The binder, a 126-residue nanobody, covered a surface of a bacterial RNA-binding protein formed by short strands, their neighboring loops and one helical residue. The patch mixed exposed hydrophobic side chains with charged groups and accessible backbone. Structures and outcomes were all computed, so every statement about binding is a prediction and not a measurement.

Target sequence: MAQTEHNDVILESTITCPHCGHQQLERMPVNACVHFYDCVGCGQMLRPRPGDCCVFCSYGSVKCPSCQ

Starting nanobody sequence: QVQLVESGGGLVQAGGSLRLSCAASGRTSSIYYMGWFRQAPGKEREIVGAIHLEYGAPYYADSVRGRVTISRDYAQNTVYLQMNSLKPEDTAVYYCAALLSRIGLSYAYADKYDYWGQGTQVTVSS

Structure prediction before any mutation:
């Protein structure tokens, strides 16, 4: 048994800002969908692209927990 | 430097509604987000939702989505939490909080908030 039975959800995701290119590692909340995010690099508010449920699905290296 | 006062709590029957208010005073122009949190006996404080004061964009926890609305009265520096279809599990002390920074996901986490109100009790009976 190499892993614990609780490691099925990845909670870290790197957001890449589509405006300035800044990359920021974030810990995603498990109990809410994130519909807006303030870019750490440029300060612009990011919203999900059409069809995506959250900012992590649009701009993150890993989708939000509910979409995994 | 910022004071927050909650009101509107009380006893309500299951299925009922309440509107909580949070009045902000002091240096309110520095506030980017207002958040609502709750803490039930024996549980950790949890987010209910938050609102970006400039854009009006709301954020809601999954446990309350569809049953609550956060709104603001810009002229009175007041934020409201309208709660509908209340359940006994919504019983808690409700707090408002102010976040004076706009960075990433800070608005989603209680430990990032700078100022807190005293709390108002909401009790939902069956």
């Amino acid at each position: 048994m190499a892993q614990t039975e609780h490691n099925d959800v990845i909670l870290e995701s790197t957001i890449t800002c589509p405006h300035c290119g800044h990359q920021q590692l974030e810990r995603m909340p498990v109990n809410a969908c994130v519909h807006f995010y303030d870019c750490v690099g440029c300060g612009q508010m990011l919203r999900p692209r059409p069809g995506d449920c959250c900012v992590f699905c649009s701009y993150g290296s890993v989708k939000c927990p509910s979409c995994q | 430097q910022v004071q927050l006062v909650e009101s509107g709590g009380g006893l309500v029957q299951a299925g009922g509604s309440l509107r909580l208010s949070c009045a902000a005073s002091g240096r309110t122009s520095s506030i980017y987000y207002m958040g609502w949190f709750r803490q039930a006996p024996g549980k950790e404080r949890e987010i209910v939702g938050a609102i970006h004061l400039e854009y009006g964009a709301p954020y809601y926890a999954d446990s309350v989505r569809g049953r609550v609305t956060i709104s603001r009265d810009y002229a009175q520096n007041t934020v409201y939490l309208q709660m509908n279809s209340l359940k006994p599990e919504d019983t808690a002390v409700y707090y408002c909080a102010a976040l004076l920074s706009r960075i990433g996901l800070s608005y989603a986490y209680a430990d990032k908030y700078d100022y807190w109100g005293q709390g108002t009790q909401v009790t939902v009976s069956s």

Residues are numbered sequentially along each chain, without an antibody numbering scheme. At the start, the target's loop residue Phe36 lay against binder Tyr33 (CDR1), Ala57 and Tyr59 (CDR2), and Tyr107 (CDR3). The target's strand residue Asp38 made polar contacts with binder Tyr33, Arg102 and Gly104. Binder Leu105 covered target Val34, Tyr37 and Phe56, while binder His52 and Tyr55 met target Met45. Each step was compared with the baseline, the best design up to that point.

## Step 1: position 103

I103H in CDR3 improved predicted binding and was carried forward. The isoleucine had grazed target Asp38 and Val40, and the histidine only brushed Val40. Elsewhere, binder His52 gained contact with target Phe36 and a hydrogen bond to Asp38, so the benefit may have been indirect.

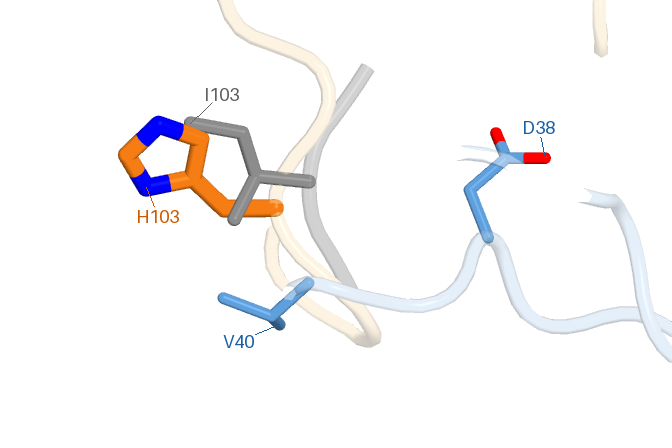
I103H beside target Asp38 and Val40, with the old side chain in gray, the new one in orange and target residues in blue. Only one of the repeated predictions is pictured each time, with dashes for its possible hydrogen bonds; the text follows the consensus of the predictions, so the two can differ.

## Step 2: position 105

With L105Y in CDR3, predicted affinity decreased, and the baseline stood. Tyrosine kept the leucine's contacts with target Glu26, Val34, Tyr37 and Phe56, reached Pro29 and hydrogen-bonded to the Arg27 backbone. However, binder Tyr109 lost its own bond to that backbone, and binder His52 lost its contacts with target Phe36 and Asp38. These losses may have outweighed the local gains.

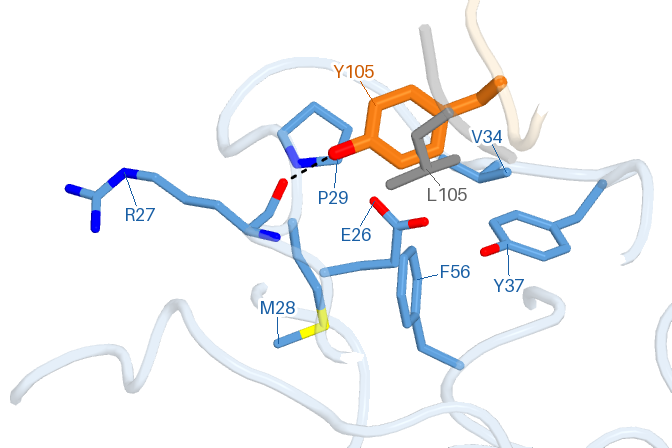
L105Y among target Glu26, Arg27, Pro29, Val34, Tyr37 and Phe56.

## Step 3: positions 57, 58, 107 and 108

A57E/P58I/Y107W/A108Y was predicted to bind more tightly and became the baseline. In CDR2, Glu57 kept the alanine's contact with target Phe36, reached Met45 and formed a salt bridge with Arg47. Ile58 made a backbone hydrogen bond to target His35, whereas proline, which lacks an amide hydrogen, had only skimmed Phe36.

In CDR3, Trp107 preserved the tyrosine's packing and backbone hydrogen bond at target Phe36 and added Val34. Tyr108 covered target Pro29 and Ala32, where alanine had made no lasting contact. Binder His52 lost its hold on target Phe36 and Asp38, and binder Asp62 its backbone bond to target Asn31. No single substitution could be credited with the gain.

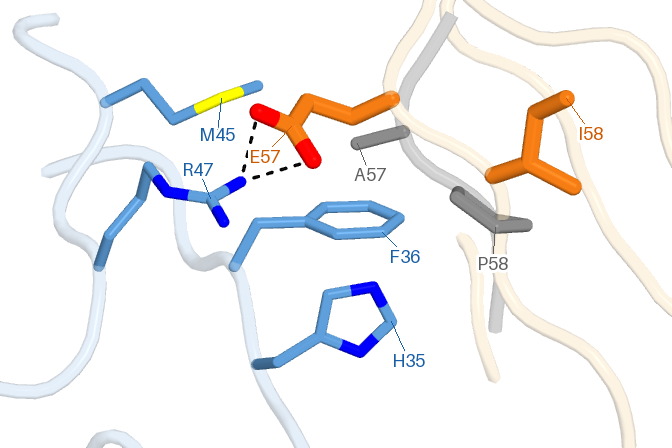
A57E and P58I near target His35, Phe36, Met45 and Arg47.

## Step 4: position 57

E57S left predicted binding essentially unchanged and was not adopted. Serine still touched target Phe36 and Met45, and a hydrogen bond to Arg47 replaced the salt bridge. A negative charge therefore seemed unnecessary here.

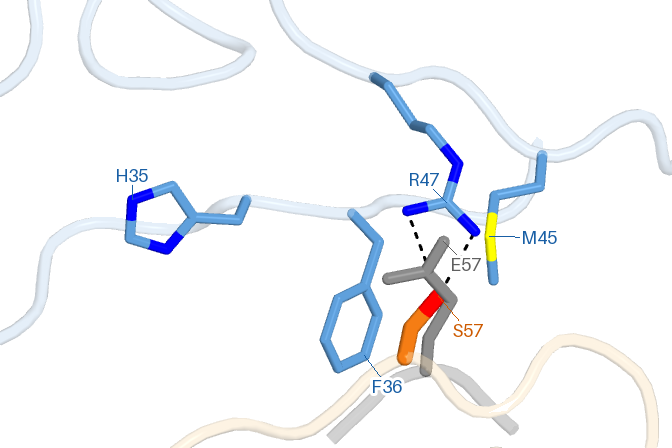
E57S with target His35, Phe36, Met45 and Arg47.

## Step 5: positions 52, 57, 103 and 108

H52E/E57A/H103I/Y108A greatly reduced predicted binding and was discarded. Glu52 touched target Met45 as the histidine had, but the other substitutions restored starting residues and shed contacts. Ala57 no longer reached target Arg47, Ile103 only grazed Asp38 and Val40, and Ala108 left Pro29 and Ala32. A salt bridge regained between binder Arg102 and target Asp38 evidently did not compensate.

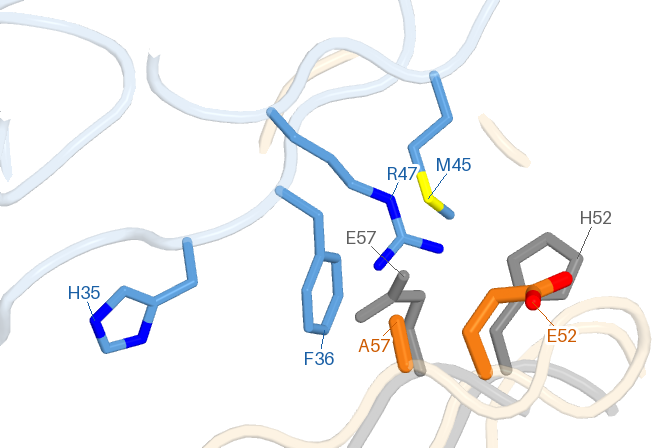
E57A and H52E near target His35, Phe36, Met45 and Arg47.

## Step 6: position 109

Y109F in CDR3 was predicted to be harmless, and the baseline was retained. Removing the hydroxyl removed the hydrogen bond to the target's Arg27 backbone, leaving the ring in slight contact with Pro29. That bond apparently contributed little.

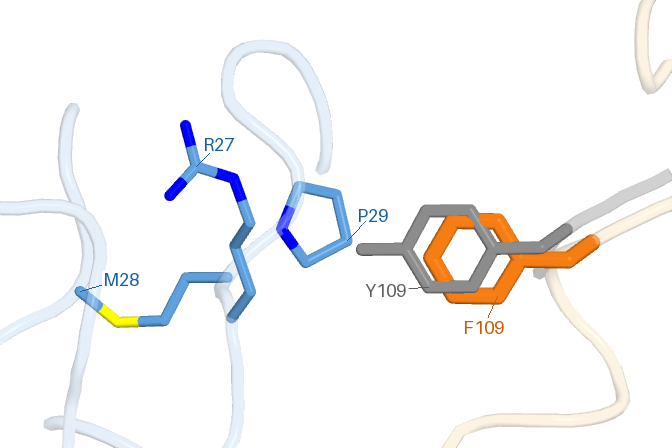
Y109F beside target Arg27, Met28 and Pro29.

## Step 7: position 104

The predicted effect of G104K in CDR3 was strongly negative, and glycine stayed. Lysine preserved the backbone-to-backbone hydrogen bond with target Asp38, touched Gln24, Tyr37 and Val40, and formed a salt bridge with Glu26. Meanwhile, binder His103 left target Val40, and binder Tyr109 lost its bond to Arg27. The contacts did not explain so large a penalty; the loop may have needed glycine's small size or backbone freedom.

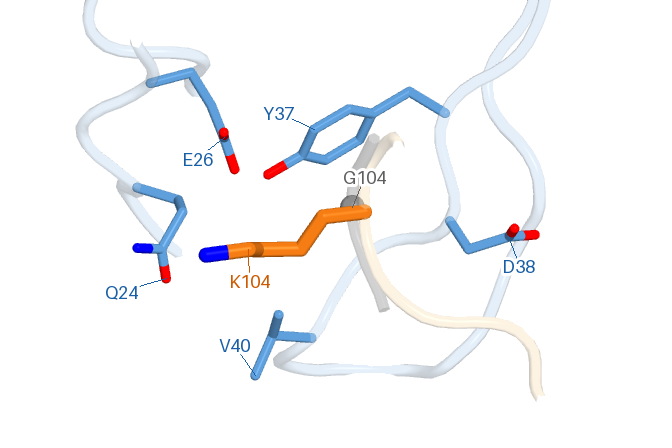
G104K among target Gln24, Glu26, Tyr37, Asp38 and Val40.

## Step 8: position 107

W107I was predicted to bind far more weakly and was rejected. Isoleucine still met target Phe36 but lost Val34 and the hydrogen bond to the Phe36 backbone. Binder Tyr33 also lost contact with Phe36, and binder Tyr108 shifted from target Pro29 toward Val34 and His35. Tyrosine and tryptophan both offer a broad ring and a hydrogen-bond donor, a combination this position probably favored.

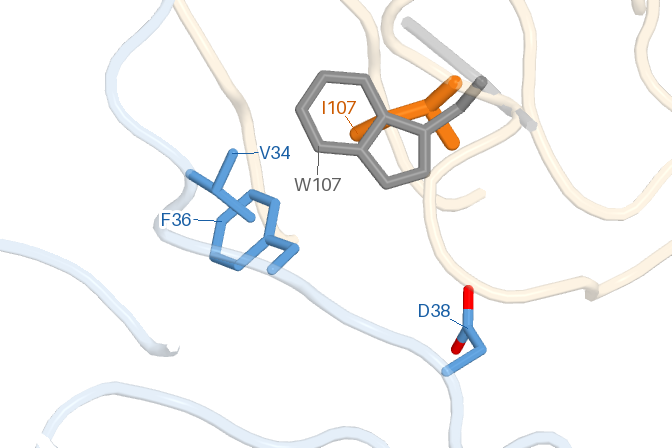
W107I with target Val34, Phe36 and Asp38.

## Step 9: position 59

Predicted affinity decreased sharply with Y59N in CDR2, which was not kept. The tyrosine had lain across target Ala32, His35 and Phe36. Asparagine touched Phe36 and hydrogen-bonded to the His35 backbone but no longer covered Ala32. Binder Trp107 also lost its packing and hydrogen bond at target Phe36, although binder His52 and Asp62 regained contacts. The ring at 59 may have both covered the target loop and supported Trp107.

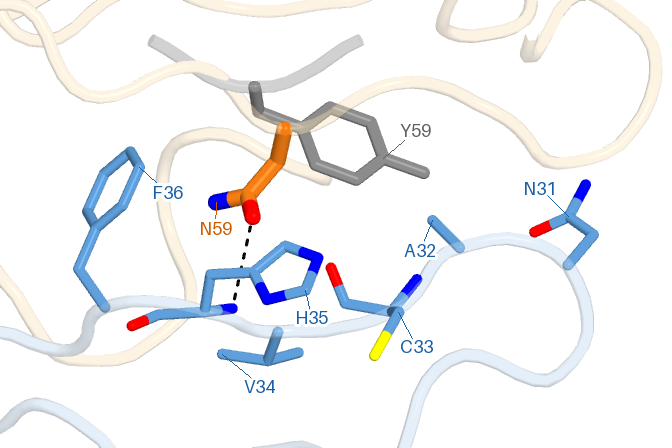
Y59N along the target loop from Asn31 to Phe36.

## Step 10: positions 52 and 57

H52W/E57M in CDR2 was predicted to be very harmful and was set aside. Trp52 extended beyond target Met45 to Phe36, Tyr37 and Asp38, while Met57 kept Phe36 and Met45 but lost Arg47. Binder Tyr33 lost contact with target Phe36, and binder Trp107 lost its bond to that residue's backbone. The bulky indole may have crowded these neighbors, although it was not tested alone.

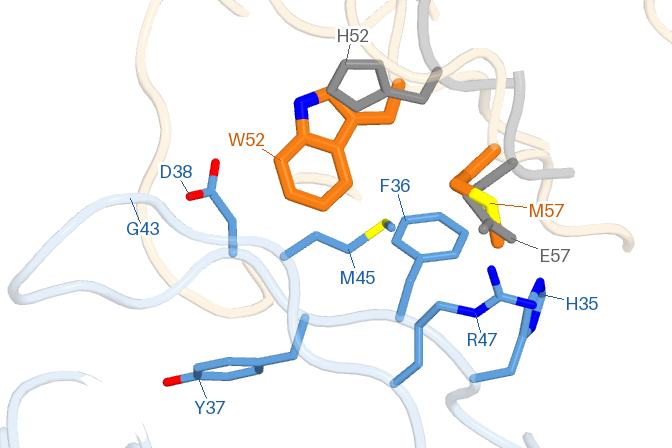
E57M and H52W near target Phe36, Tyr37, Asp38, Met45 and Arg47.

## Step 11: positions 52 and 105

H52S/L105Y improved predicted binding and became the baseline. Ser52 made only marginal contact with target Met45, against which the histidine had rested. Tyr105 kept the leucine's contacts with target Val34, Tyr37 and Phe56, added Glu26 and Pro29, and took over the Arg27 backbone bond from binder Tyr109. Binder Trp107 lost contact with target Val34.

L105Y had reduced predicted binding in step 2, when it cost His52 contacts that this baseline already lacked. Either the serine or the step 3 substitutions could have accounted for the different result.

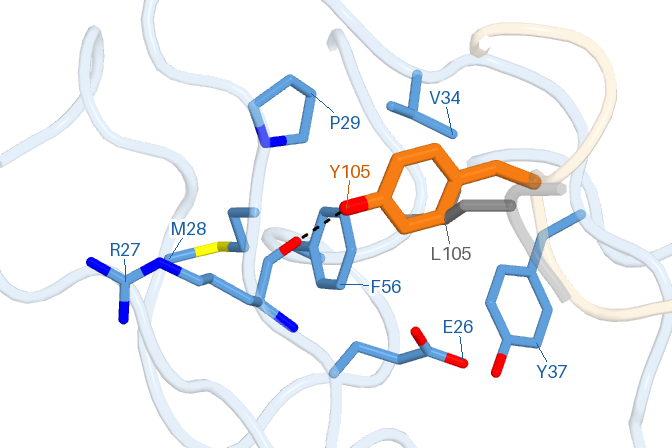
L105Y with target Glu26, Arg27, Pro29, Val34, Tyr37 and Phe56.

## Step 12: position 50

A50F in CDR2 reduced predicted binding substantially, so alanine remained. The new ring pressed against target Phe36, which alanine had scarcely reached. In exchange, binder Tyr59 lost contact with Phe36, binder Ile58 lost its bond to target His35, and binder Tyr33 lost its packing against target Asp38. The space around Phe36 was probably already full.

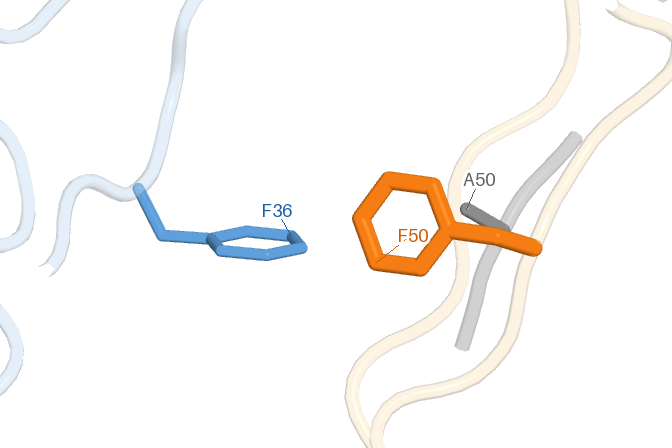
A50F beside target Phe36.

## Step 13: positions 33, 50, 59 and 108

The predicted effect of Y33R/A50F/Y59L/Y108T was severely negative, and the baseline held. The complex could not be modelled reliably, so no new contacts could be assigned. The substitutions removed tyrosines that had engaged target Phe36 and Asp38 (Tyr33), Ala32, His35 and Phe36 (Tyr59), and Pro29 and Ala32 (Tyr108). They also included A50F, already predicted to be harmful alone.

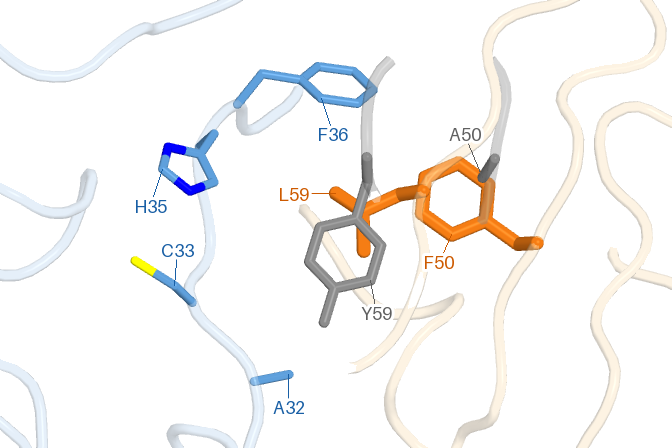
Y59L and A50F with target Ala32, Cys33, His35 and Phe36.

## Step 14: positions 107 and 108

W107F/Y108A was predicted to bind much more weakly and was dropped. Phe107 still lay against target Phe36 but had no side-chain donor for its backbone. Ala108 gave up target Pro29 and Ala32, and binder Tyr59 lost target His35. Together with step 8, this suggested that hydrophobicity alone was insufficient at 107, though the two substitutions were not separated.

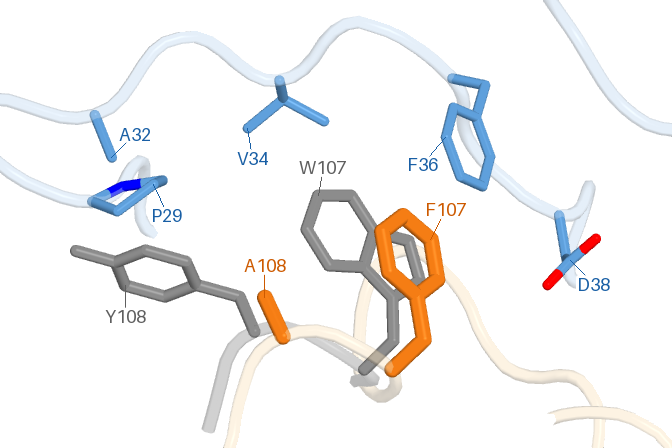
W107F and Y108A near target Pro29, Ala32, Val34, Phe36 and Asp38.

## Step 15: position 57

Predicted affinity was about the same with E57Y, and glutamate was retained. Tyrosine touched target Phe36, Met45 and Arg47 without a salt bridge, while binder Ile58 and Tyr59 lost their contacts with target His35. Glutamate, serine and tyrosine all reached Arg47, so that contact may have mattered more than size or charge.

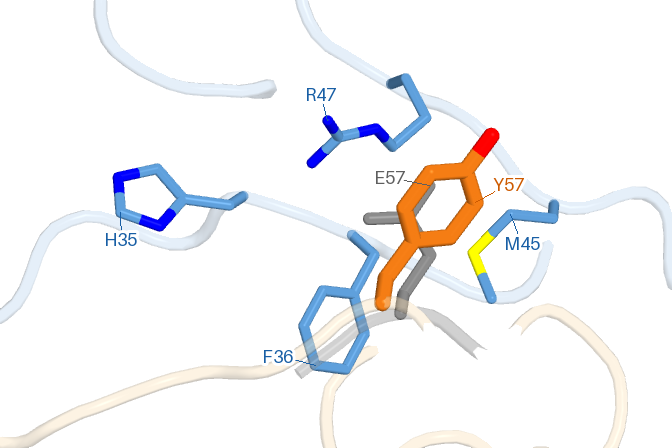
E57Y beside target His35, Phe36, Met45 and Arg47.

## Step 16: positions 52, 59, 102 and 104

S52K/Y59L/R102H/G104K greatly decreased predicted affinity and was not adopted. No dependable binding geometry emerged. The variant placed lysine where serine had skirted target Met45, removed the ring at 59, and replaced the arginine that had touched target Asp38 and bonded to the Gly43 backbone. It also carried G104K, which had been very unfavorable alone.

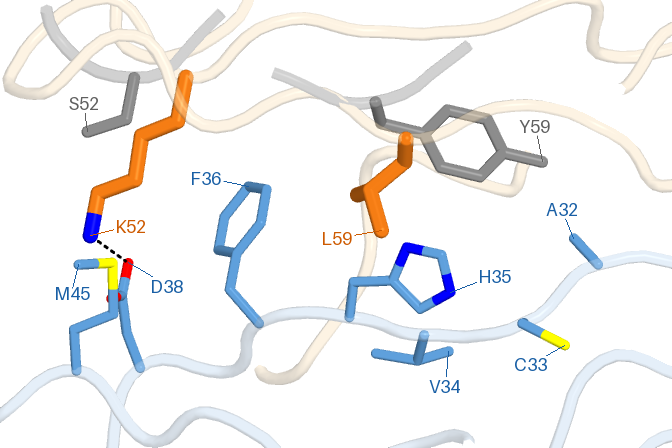
Y59L and S52K near target Ala32, His35, Phe36, Asp38 and Met45.

## Step 17: positions 59, 104, 105 and 108

Y59L/G104S/Y105I/Y108L was predicted to be highly harmful, leaving the baseline in place. Ser104 kept the backbone bond to target Asp38, touched Tyr37 and hydrogen-bonded to Glu26. However, Ile105 retained only target Tyr37 from the tyrosine's broad footprint, Leu59 lost His35, and Leu108 lost Ala32. Binder Ile58 and Trp107 also lost their hydrogen bonds to the target loop. The aliphatic side chains probably covered too little surface, although the loss of glycine may have contributed.

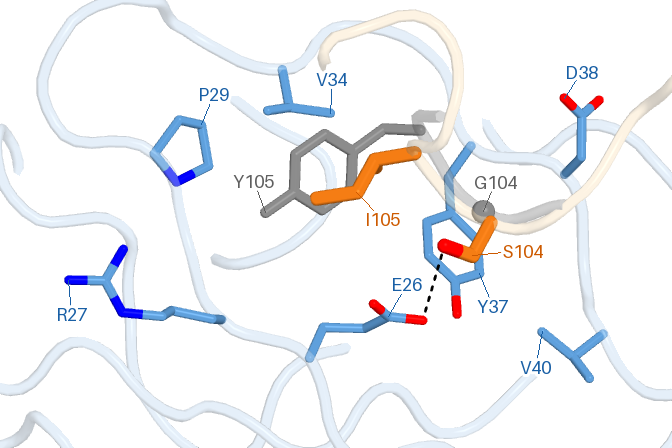
Y105I and G104S with target Glu26, Arg27, Pro29, Val34, Tyr37 and Asp38.

## Step 18: positions 59, 102, 105 and 108

With Y59I/R102H/Y105K/Y108L, predicted binding was markedly reduced, and the variant was rejected. Lys105 reproduced the tyrosine's contacts and added a salt bridge with target Glu26. Ile59 reached target Cys33 but lost Phe36, His102 touched Asp38 and Gly43 without the backbone hydrogen bond, and Leu108 lost Ala32. Binder Ile58 again lost its bond to target His35. The cause may have lain more with these losses than with the lysine.

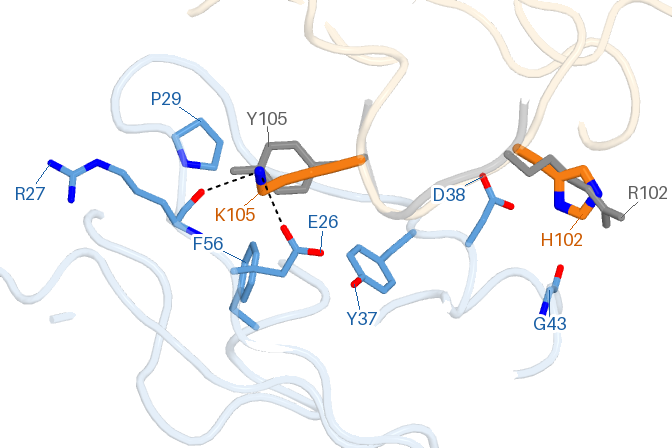
Y105K and R102H near target Glu26, Arg27, Tyr37, Asp38, Gly43 and Phe56.

## The resulting design

The best design was the baseline from step 11, carrying H52S/A57E/P58I/I103H/L105Y/Y107W/A108Y. It was predicted to bind far more tightly than the starting nanobody, and its interface was modelled with confidence.

Final nanobody sequence: QVQLVESGGGLVQAGGSLRLSCAASGRTSSIYYMGWFRQAPGKEREIVGAISLEYGEIYYADSVRGRVTISRDYAQNTVYLQMNSLKPEDTAVYYCAALLSRHGYSWYYADKYDYWGQGTQVTVSS

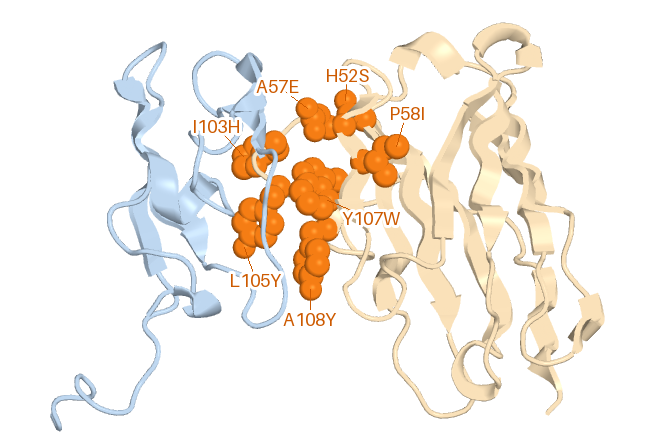
The whole final complex, with the target in pale blue, the binder in pale orange and side chains that differ from the start as orange spheres.

## What the predictions favored

The predictions favored aromatic side chains around the target loop from Pro29 to Phe36, combined with hydrogen bonds to the target backbone. The clearest preferences were tyrosine at binder position 59 and a ring with a hydrogen-bond donor at 107, best represented by tryptophan. Binder Tyr108 covered target Pro29 and Ala32, and binder Tyr105 filled the patch around Val34, Tyr37 and Phe56, but both entered with other substitutions, and Tyr105 depended on context. At target Asp38, the favored arrangement was binder Tyr33, Arg102 and Gly104, with His103 beside target Val40.

Binder position 57 accepted varied side chains that reached target Arg47, and the hydroxyl at 109 was dispensable in the design where it was tested. The predictions argued against bulk at 50, probably also at 52, against replacing Gly104, and against trading the central rings for smaller side chains. Added contacts or salt bridges did not rescue variants that disturbed the arrangement around target Phe36.